Designing a minibinder against a bacterial cupin

This site on a bacterial cupin poses a problem of mixed chemistry. Acidic and basic side chains lie among prolines, leucines and exposed loop backbone, so a binder must cover nonpolar surface while finding partners for the polar groups it buries.

Target sequence: MDIKRSGSQPSRRAPAENFTGTVRVDPLFQAPEPARVTGSSVTFEPGARTNWHTHPLGQTLLITAGLGWVQRDGGPIEEVRPGDVVWIPPGEKHWHGASPTTAMTHIAIQEALNGETARWLERVSDEDYRR

Starting binder, 94 residues: SEEAEKLEALLRALENWMETLLDALETMARYVRRFYNRLVELIESGDESEEAQERIERLIRGIEINFEFMGMAVQEYAQTQQRYREAAAALAAQ

This is the structural model for those sequences.
């Protein structure tokens, strides 16, 4: 049994090439081989969000704080709140982030396929974010 | 035995992984069909605007990414199948 104490792992800023606004990543776990699952807590400041992206084996988001926005390609922007669970299927193009006024924190859990958990695409413009 | 128990757990993990890969392949194939149908609709509409061209490019990129991931999943499935055969043979030798 291995306990990782809260705050014992360094935070990092999400890379600006794949995110808009200020986003903090707090690693939670990376399961040892042969498992391929990883988990992080991710905090978005108001207005901050991911680029459009996909996951080859899907992604689970567990919303833990604040007010989030999510959108699948071809769908509307949807609001998510603490306690909500979002399942994004393999290959689904989507983005997620905070609402314009309220920060959001979620846990993200995904599996890697050949070392890749995601493929990053175009930025979500301010115009598209407001739609 | 302890070794046999480890091999049985490995076989179950490899089976689960193969099932995960097949489910992902099916899901990605559905998205490819959806993107392709949308692409055909845009081409057949005759819309030559800059906006239509951008939508076409994004649909093509979505199809490409899904095919790339599907190819990776097929490769991983074949490798996992081989590892399953090896572990099964090792268990049979116990």
């Amino acid at each position: 049994m291995d306990i990782k104490r809260s705050g014992s792992q360094p935070s990092r800023r999400a890379p600006a090439e794949n995110f808009t606004g200020t986003v903090r990543v707090d690693p939670l776990f990376q399961a040892p081989e042969p498992a391929r699952v990883t988990g992080s807590s991710v905090t978005f400041e108001p207005g901050a969000r991911t680029n459009w992206h996909t996951h080859p084996l899907g992604q689970t988001l567990l919303i833990t704080a604040g007010l989030g926005w999510v959108q699948r390609d071809g769908g509307p922007i949807e609001e998510v709140r603490p306690g909500d669970v979002v399942w994004i299927p393999p290959g689904e193009k989507h983005w997620h982030g905070a609402s314009p006024t309220t920060a959001m924190t979620h846990i993200a859990i995904q599996e890697a396929l050949n070392g890749e958990t995601a493929r990053w695409l175009e930025r979500v413009s301010d115009e598209d974010y407001r739609r | 035995s302890e070794e046999a128990e480890k091999l049985e757990a490995l076989l179950r993990a490899l089976e689960n992984w193969m099932e995960t890969l097949l489910d992902a392949l099916e899901t990605m194939a559905r998205y490819v069909r959806r993107f392709y149908n949308r692409l055909v609709e845009l081409i057949e509409s005759g819309d030559e605007s800059e906006e239509a061209q951008e939508r076409i490019e994004r649909l093509i990129r979505g199809i490409e990414i899904n095919f790339e991931f599907m190819g990776m999943a097929v490769q991983e499935y074949a490798q996992t199948q081989q590892r399953y055969r090896e572990a099964a043979a090792a268990l049979a030798a116990q």

Nothing here is measured in a laboratory; every structure and binding effect is a computational prediction. Each mutant is made from, and compared with, the best design so far, called the incumbent. Edits are always to the binder, and the target's residues are marked as such.

Mutant 1. Tyr31, in helix 1, packs against and hydrogen-bonds to target Glu92. Glu68, in helix 2, forms a salt bridge with target Arg119. In which direction do Tyr31Phe and Glu68Ala push binding? Prediction: sharply downward, and the starting design stays. No reliable bound arrangement emerges. Both edits remove a polar group with a partner, so this pair alone cannot show which loss matters.

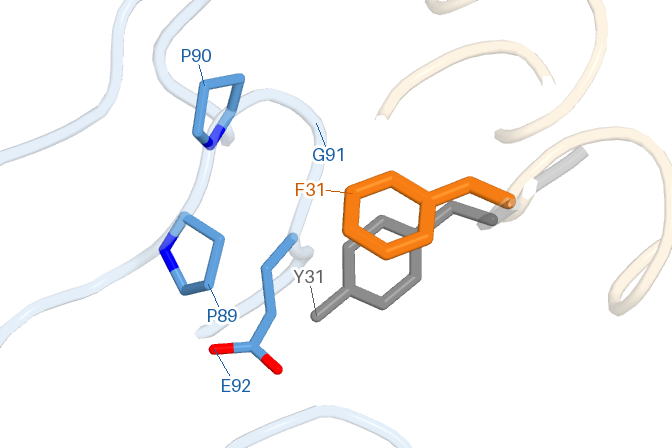
Tyr31Phe, overlaid on the earlier pose near target Pro89 to Glu92, with the old side chain gray, the new one orange and target residues blue. These views use one predicted model apiece and draw its polar contacts as dashes; some don't hold up in repeat predictions, and the text doesn't count them.

Mutant 2. Ala24, in helix 1, rests on target Pro90, while Ala73, in helix 2, grazes target Leu113. Do Ala24Met and Ala73Met leave binding unchanged? Prediction: no, it falls steeply, and the pair is dropped. The binder shifts, with Met24 against target Thr22, Thr43 and Glu45, and Met73 against target Arg24. The original fit probably lacks room for one or both longer side chains.

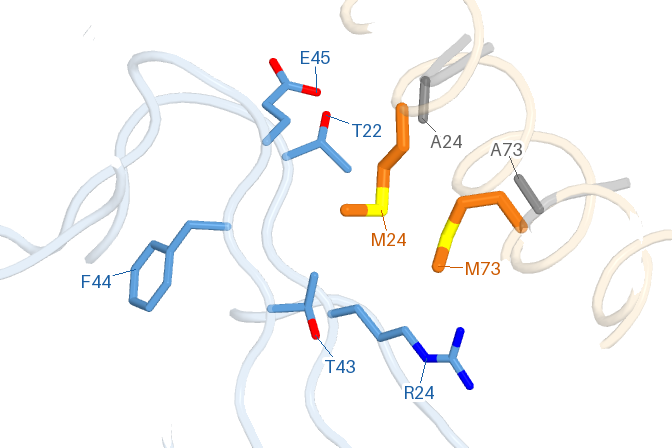
Ala24Met and Ala73Met, with target Thr22, Arg24, Thr43, Phe44 and Glu45.

Mutant 3. In helix 2, Asn66 just brushes target Gly91, and Glu76 pairs with target Arg36 while packing against target Leu113. Would you expect Asn66Gln and Glu76Leu to loosen the binder's hold? Prediction: yes, greatly, so neither is kept. The model cannot place the binder with confidence. Leucine cannot balance the arginine's charge, a plausible cause, although the two edits are not separated.

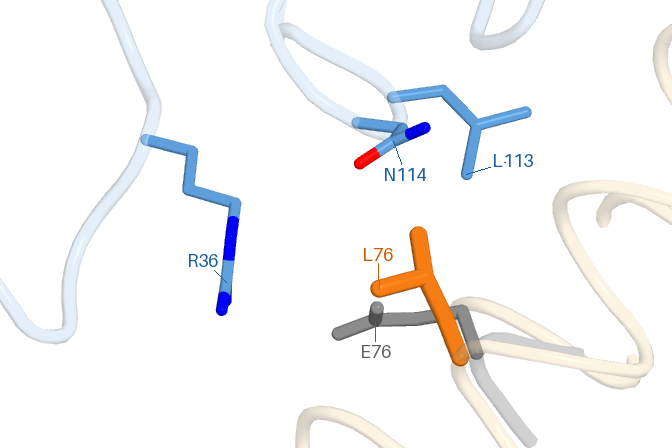
Glu76Leu, with target Arg36, Leu113 and Asn114.

Mutant 4. Arg34, in helix 1, hydrogen-bonds to the backbone of target Asp73 but lies near the like-charged target Arg72. Glu68 pairs with target Arg119. Which way do Arg34Met and Glu68Met move binding? Prediction: downward, and the incumbent stands. Met34 finds no lasting contact, and Met68 merely packs against target Arg119. Nonpolar contact seems a poor exchange for the lost polar interactions.

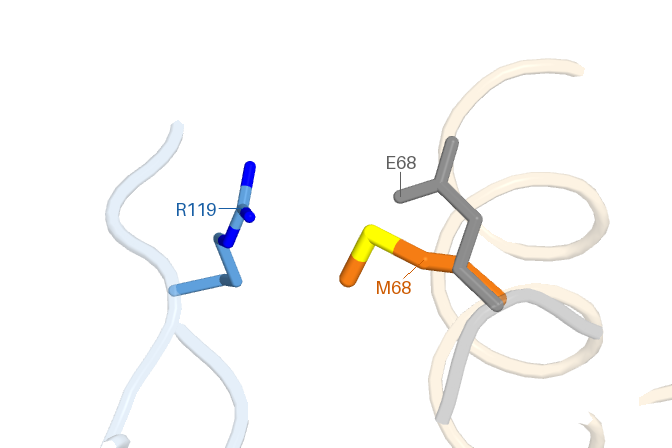
Glu68Met, with target Arg119.

Mutant 5. Leu21, in helix 1, scarcely reaches target Leu113. Phe69, in helix 2, lies against target Pro56 and Arg119. Is binding unchanged by Leu21Asp and Phe69Tyr? Prediction: no, it rises, and this mutant becomes the incumbent. Asp21 forms a salt bridge with target Arg36. Tyr69 hydrogen-bonds to target Thr54 and the Arg119 backbone, and its packing extends to target Thr54, His55 and Gly91. Both edits supply polar partners, so either or both may account for the gain.

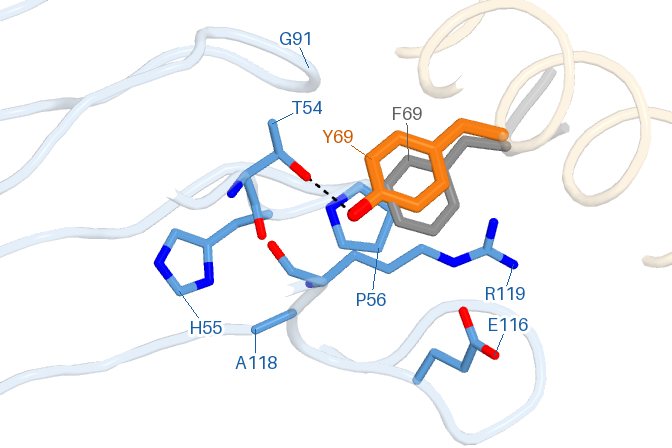
Phe69Tyr, with target Thr54, His55, Pro56, Gly91, Glu116, Ala118 and Arg119.

Mutant 6. Trp17, in helix 1, now hydrogen-bonds to the backbone of target Pro34 and packs against target Arg36. Asn66 now hydrogen-bonds to the backbone of target Gly91. Would you expect Trp17Phe and Asn66Asp to weaken the hold? Prediction: yes, severely, and both are discarded. No dependable pose is found. Each edit removes a side-chain hydrogen-bond donor, which may leave backbone carbonyls on the target without partners.

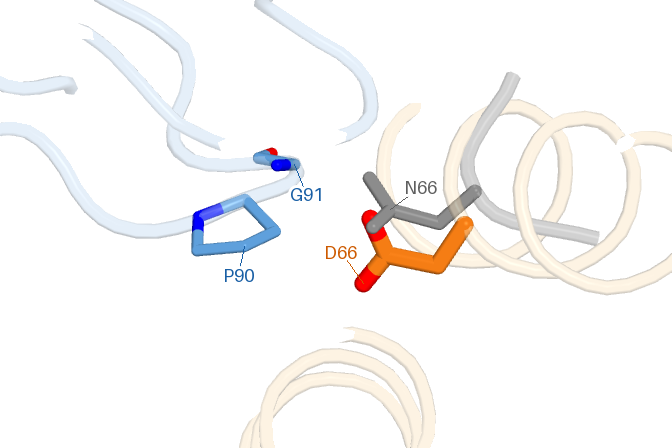
Asn66Asp, with target Pro90 and Gly91.

Mutant 7. Trp17 still meets target Pro34 and Arg36, and Thr27, also in helix 1, rests on target Pro90. In which direction do Trp17Arg and Thr27Ser push binding? Prediction: upward, and both are carried forward. Arg17 keeps the backbone hydrogen bond and adds a salt bridge with target Glu33, despite lying near the positive target Arg36. Ser27 keeps the packing and hydrogen-bonds to the backbone of target Pro90. The added polar contacts probably help, though their shares are unknown.

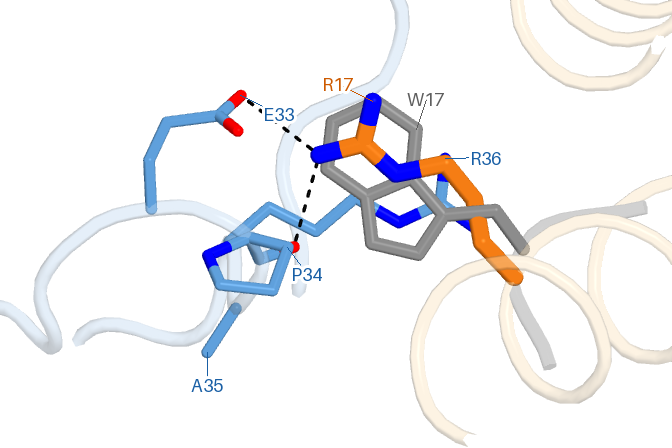
Trp17Arg, with target Glu33, Pro34, Ala35 and Arg36.

Mutant 8. Tyr31 lies against target Gly91 and Glu92, hydrogen-bonding to the latter. Does Tyr31Phe alone leave binding unchanged? Prediction: yes, essentially, and Tyr31 stays. Phe31 loses the hydrogen bond but packs along target Pro89, Gly91 and Glu92. The hydroxyl appears dispensable, which points to Glu68Ala as the likelier problem in mutant 1, although the background differs.

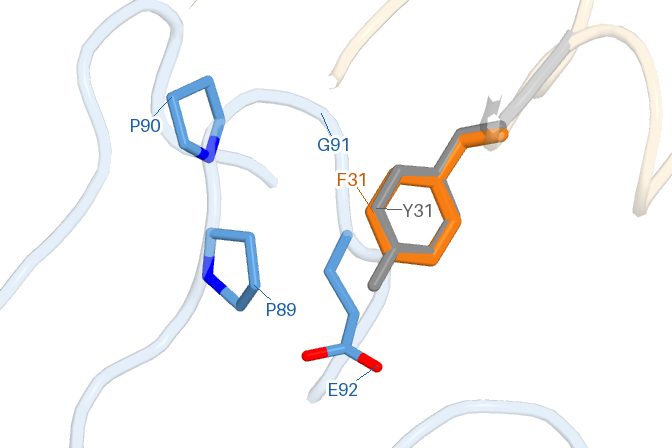
Tyr31Phe, with target Pro89, Pro90, Gly91 and Glu92.

Mutant 9. In the incumbent, Arg34 no longer makes a consistent contact with the target. Would you expect Arg34Tyr to loosen the hold? Prediction: no, it tightens it, giving a new incumbent. Tyr34 packs against target Asp73 and hydrogen-bonds to both its side chain and its backbone, while the binder's Phe35 gains contact with target Lys93. A rigid ring with a hydroxyl seems to suit this loop better than flexible arginine or methionine.

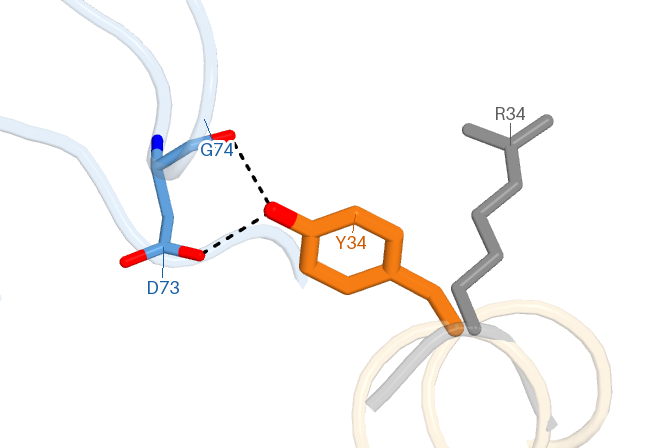
Arg34Tyr, with target Asp73 and Gly74.

Mutant 10. Ile65, in helix 2, packs against Arg119 and Leu121 on a target strand. Which way does Ile65Leu move binding? Prediction: nowhere to speak of, so Ile65 remains. Leu65 keeps both contacts and also reaches target Thr54. The patch apparently accepts either nonpolar shape.

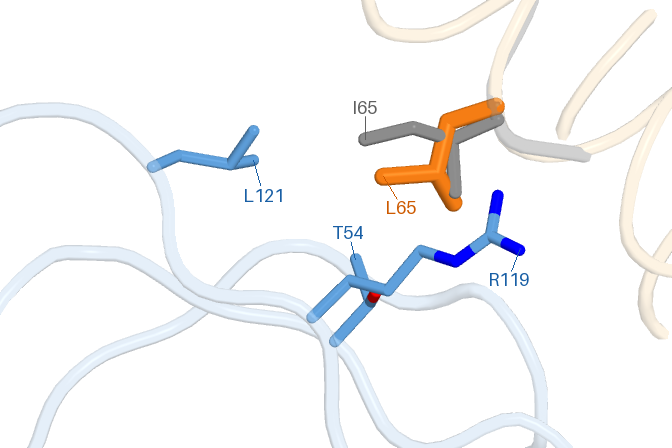
Ile65Leu, with target Thr54, Arg119 and Leu121.

Mutant 11. In helix 1, Thr20 lightly touches target Arg36, Leu57 and Glu111, and Phe35 packs against target Lys93. Do Thr20Arg and Phe35Gln leave binding unchanged? Prediction: no, it goes down, and neither is adopted. Arg20 gains a salt bridge with target Glu111 and a hydrogen bond to the target Leu57 backbone. However, Gln35 loses steady contact, and Tyr31 and Tyr34 lose their hydrogen bonds to the side chains of target Glu92 and Asp73. These losses may outweigh the gains.

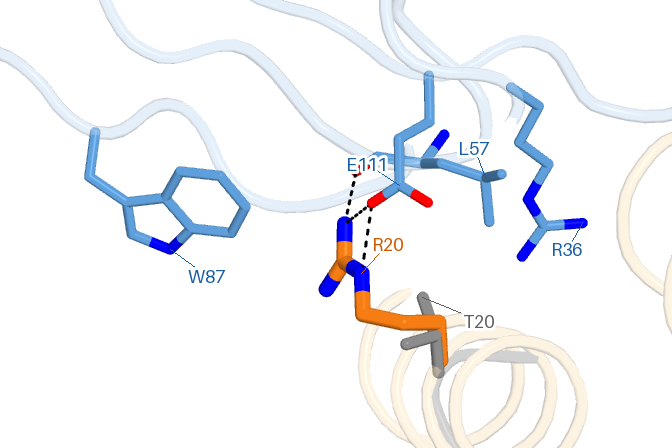
Thr20Arg, with target Arg36, Leu57, Trp87 and Glu111.

Mutant 12. Tyr31 contacts target Gly91 and Glu92, while Met72, in helix 2, lies against target Leu113 and Glu116. Would you expect Tyr31Gln and Met72Phe to loosen the hold? Prediction: no, it is about the same, and the incumbent stays. Gln31 preserves the packing without the hydrogen bond, and Phe72 meets target Leu113 and Asn114. Both positions seem tolerant provided they cover the surface, though opposing effects could cancel.

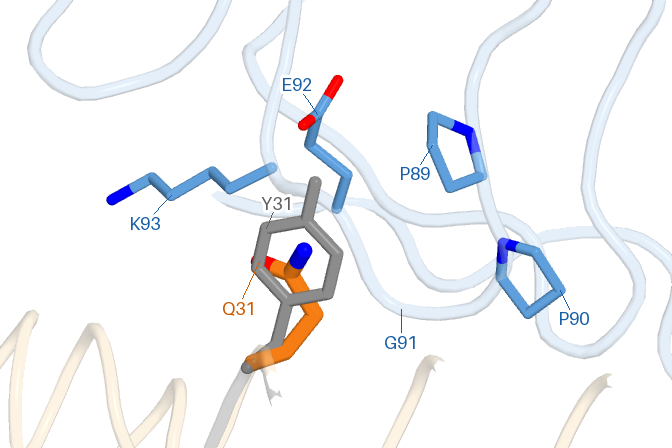
Tyr31Gln, with target Pro89 to Lys93.

Mutant 13. Arg61, in helix 2, sits near the like-charged target Arg119, with which Glu68 pairs. In which direction do Arg61Phe and Glu68Asp push binding? Prediction: far downward, so both are dropped. Asp68 retains the salt bridge and Phe61 packs against target Thr54, Lys93 and Leu121, but the binder shifts and helix 1 loses packing on target Pro34, Arg36 and Pro90. Either the new ring or the shorter acid could be pulling it out of place.

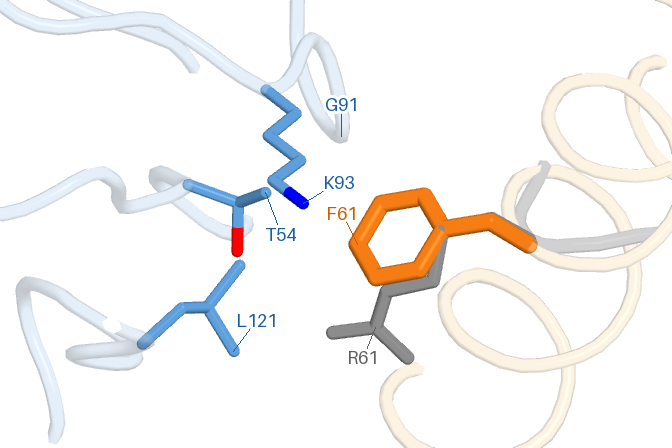
Arg61Phe, with target Thr54, Gly91, Lys93 and Leu121.

Mutant 14. Arg17 pairs with target Glu33 and hydrogen-bonds to the target Pro34 backbone. Ile65 covers target Arg119 and Leu121. Is binding unchanged by Arg17Phe and Ile65Glu? Prediction: no, it drops heavily, and the incumbent holds. Phe17 packs along target Pro34 to Arg36 without either polar bond. Glu65 hardly reaches its neighbors and forms no salt bridge with target Arg119. Lost polar bonds and lost nonpolar packing are both plausible causes.

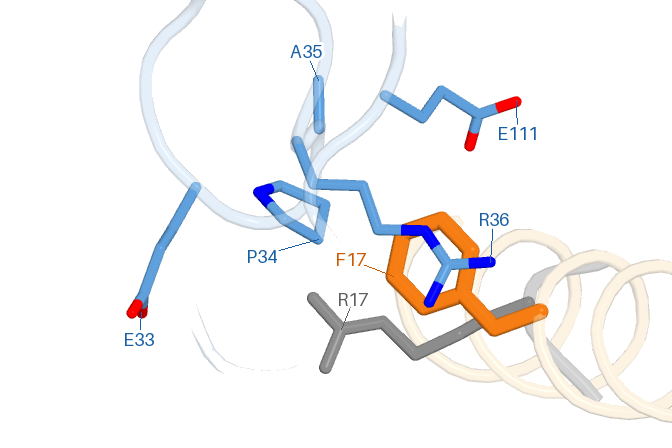
Arg17Phe, with target Glu33 to Arg36 and Glu111.

Mutant 15. Arg58, in helix 2, forms a salt bridge with target Glu122, and Asn66 hydrogen-bonds to the target Gly91 backbone. Would you expect Arg58Tyr and Asn66Gln to weaken the hold? Prediction: no, it barely changes, and neither is kept. Tyr58 packs against target Leu121 and Glu122, perhaps making up for the salt bridge. Gln66 retains an amide and the backbone bond, which casts suspicion on Glu76Leu in mutant 3.

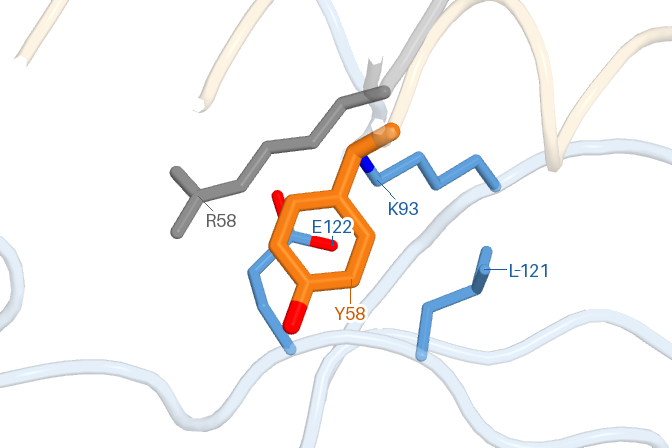
Arg58Tyr, with target Lys93, Leu121 and Glu122.

Mutant 16. Ile65 again rests on target Arg119 and Leu121. Which way does Ile65Met move binding? Prediction: it stays about level, and the incumbent is retained. Like leucine, methionine keeps both contacts and adds target Thr54. Nonpolar character seems to matter more here than branching.

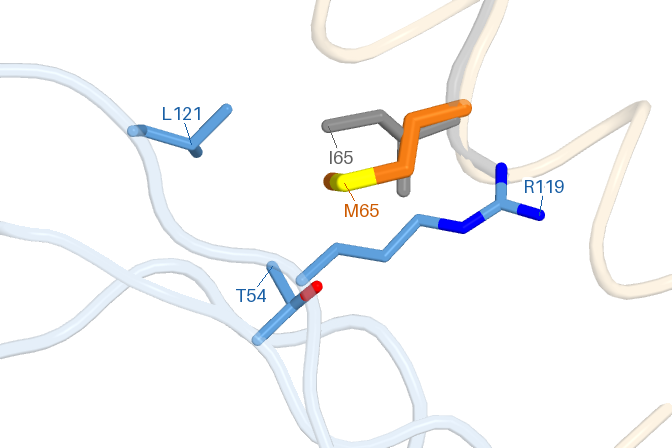
Ile65Met, with target Thr54, Arg119 and Leu121.

Mutant 17. Arg55, in helix 2, pairs with target Asp73 but lies close to the positive target Lys93. Does Arg55His leave binding unchanged? Prediction: yes, near enough, so Arg55 stays. His55 makes no persistent contact. The lost attraction and the relieved repulsion may roughly offset each other.

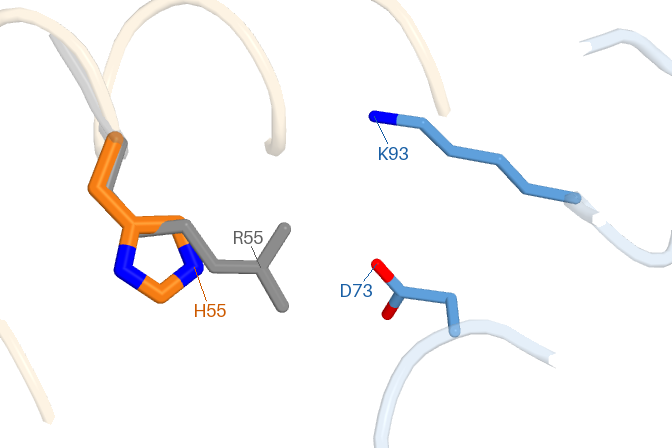
Arg55His, with target Asp73 and Lys93.

Mutant 18. Arg17 engages target Glu33, Pro34 and Arg36, and Ala24 sits on target Pro90. Would you expect Arg17His and Ala24Ile to loosen the hold? Prediction: yes, greatly, and both are discarded. His17 hydrogen-bonds to target Glu33 and Arg36 but lacks the salt bridge. Ile24 meets target Leu57 and Leu113 instead of Pro90, and Ser27 also loses its packing on that proline. As in mutant 2, bulk at position 24 may spoil the fit, though it is never tested alone.

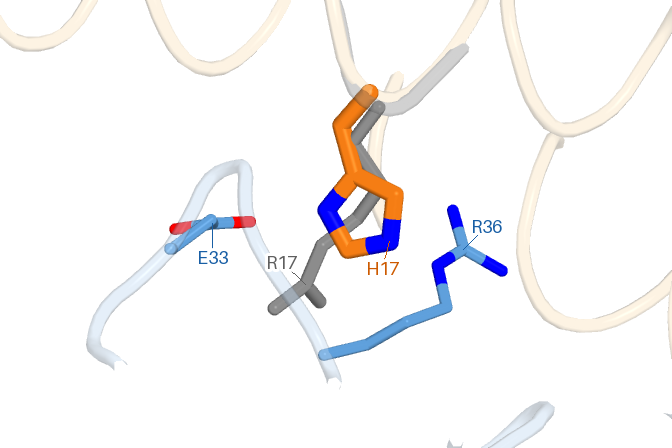
Arg17His, with target Glu33 and Arg36.

The best design overall is mutant 9, which carries Trp17Arg, Leu21Asp, Thr27Ser, Arg34Tyr and Phe69Tyr. It is predicted to bind far better than the starting design, with a confidently modelled interface.

Final sequence: SEEAEKLEALLRALENRMETDLDALESMARYVRYFYNRLVELIESGDESEEAQERIERLIRGIEINFEYMGMAVQEYAQTQQRYREAAAALAAQ

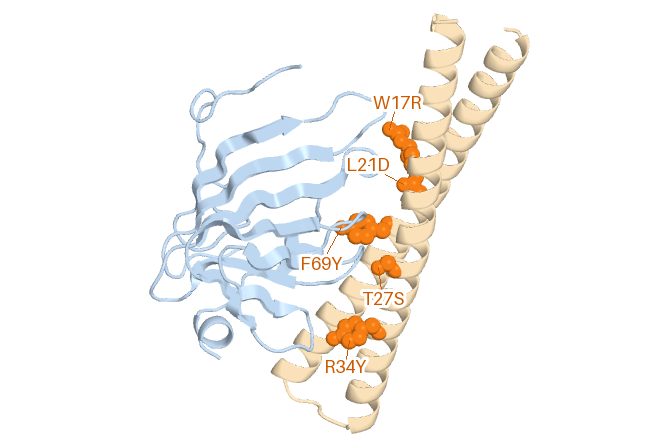
The final complex, with the target pale blue, the binder pale orange and side chains that differ from the start as orange spheres.

The predictions favor a binder that matches this target's charges and gives its loop backbone hydrogen-bond partners. That means arginine at binder position 17 for target Glu33 and Pro34, acids at 21 and 76 for target Arg36, glutamate at 68 for target Arg119, and an amide at 66 for target Gly91. They favor tyrosine at 34 for target Asp73, the one gain traced to a single edit, and at 69 for target Thr54 and Pro56. Small residues at 24 and 27 suit target Pro90, and a nonpolar one at 65 suits target Arg119 and Leu121. Positions 31, 55, 58 and 72 appear more forgiving.

The predictions argue against bulk at 24, phenylalanine at 17, acids at 65 or 66, and removing the charge at 68 or 76, though each warning rests on paired edits. They also give no reason to value a new contact that comes at the cost of the existing fit.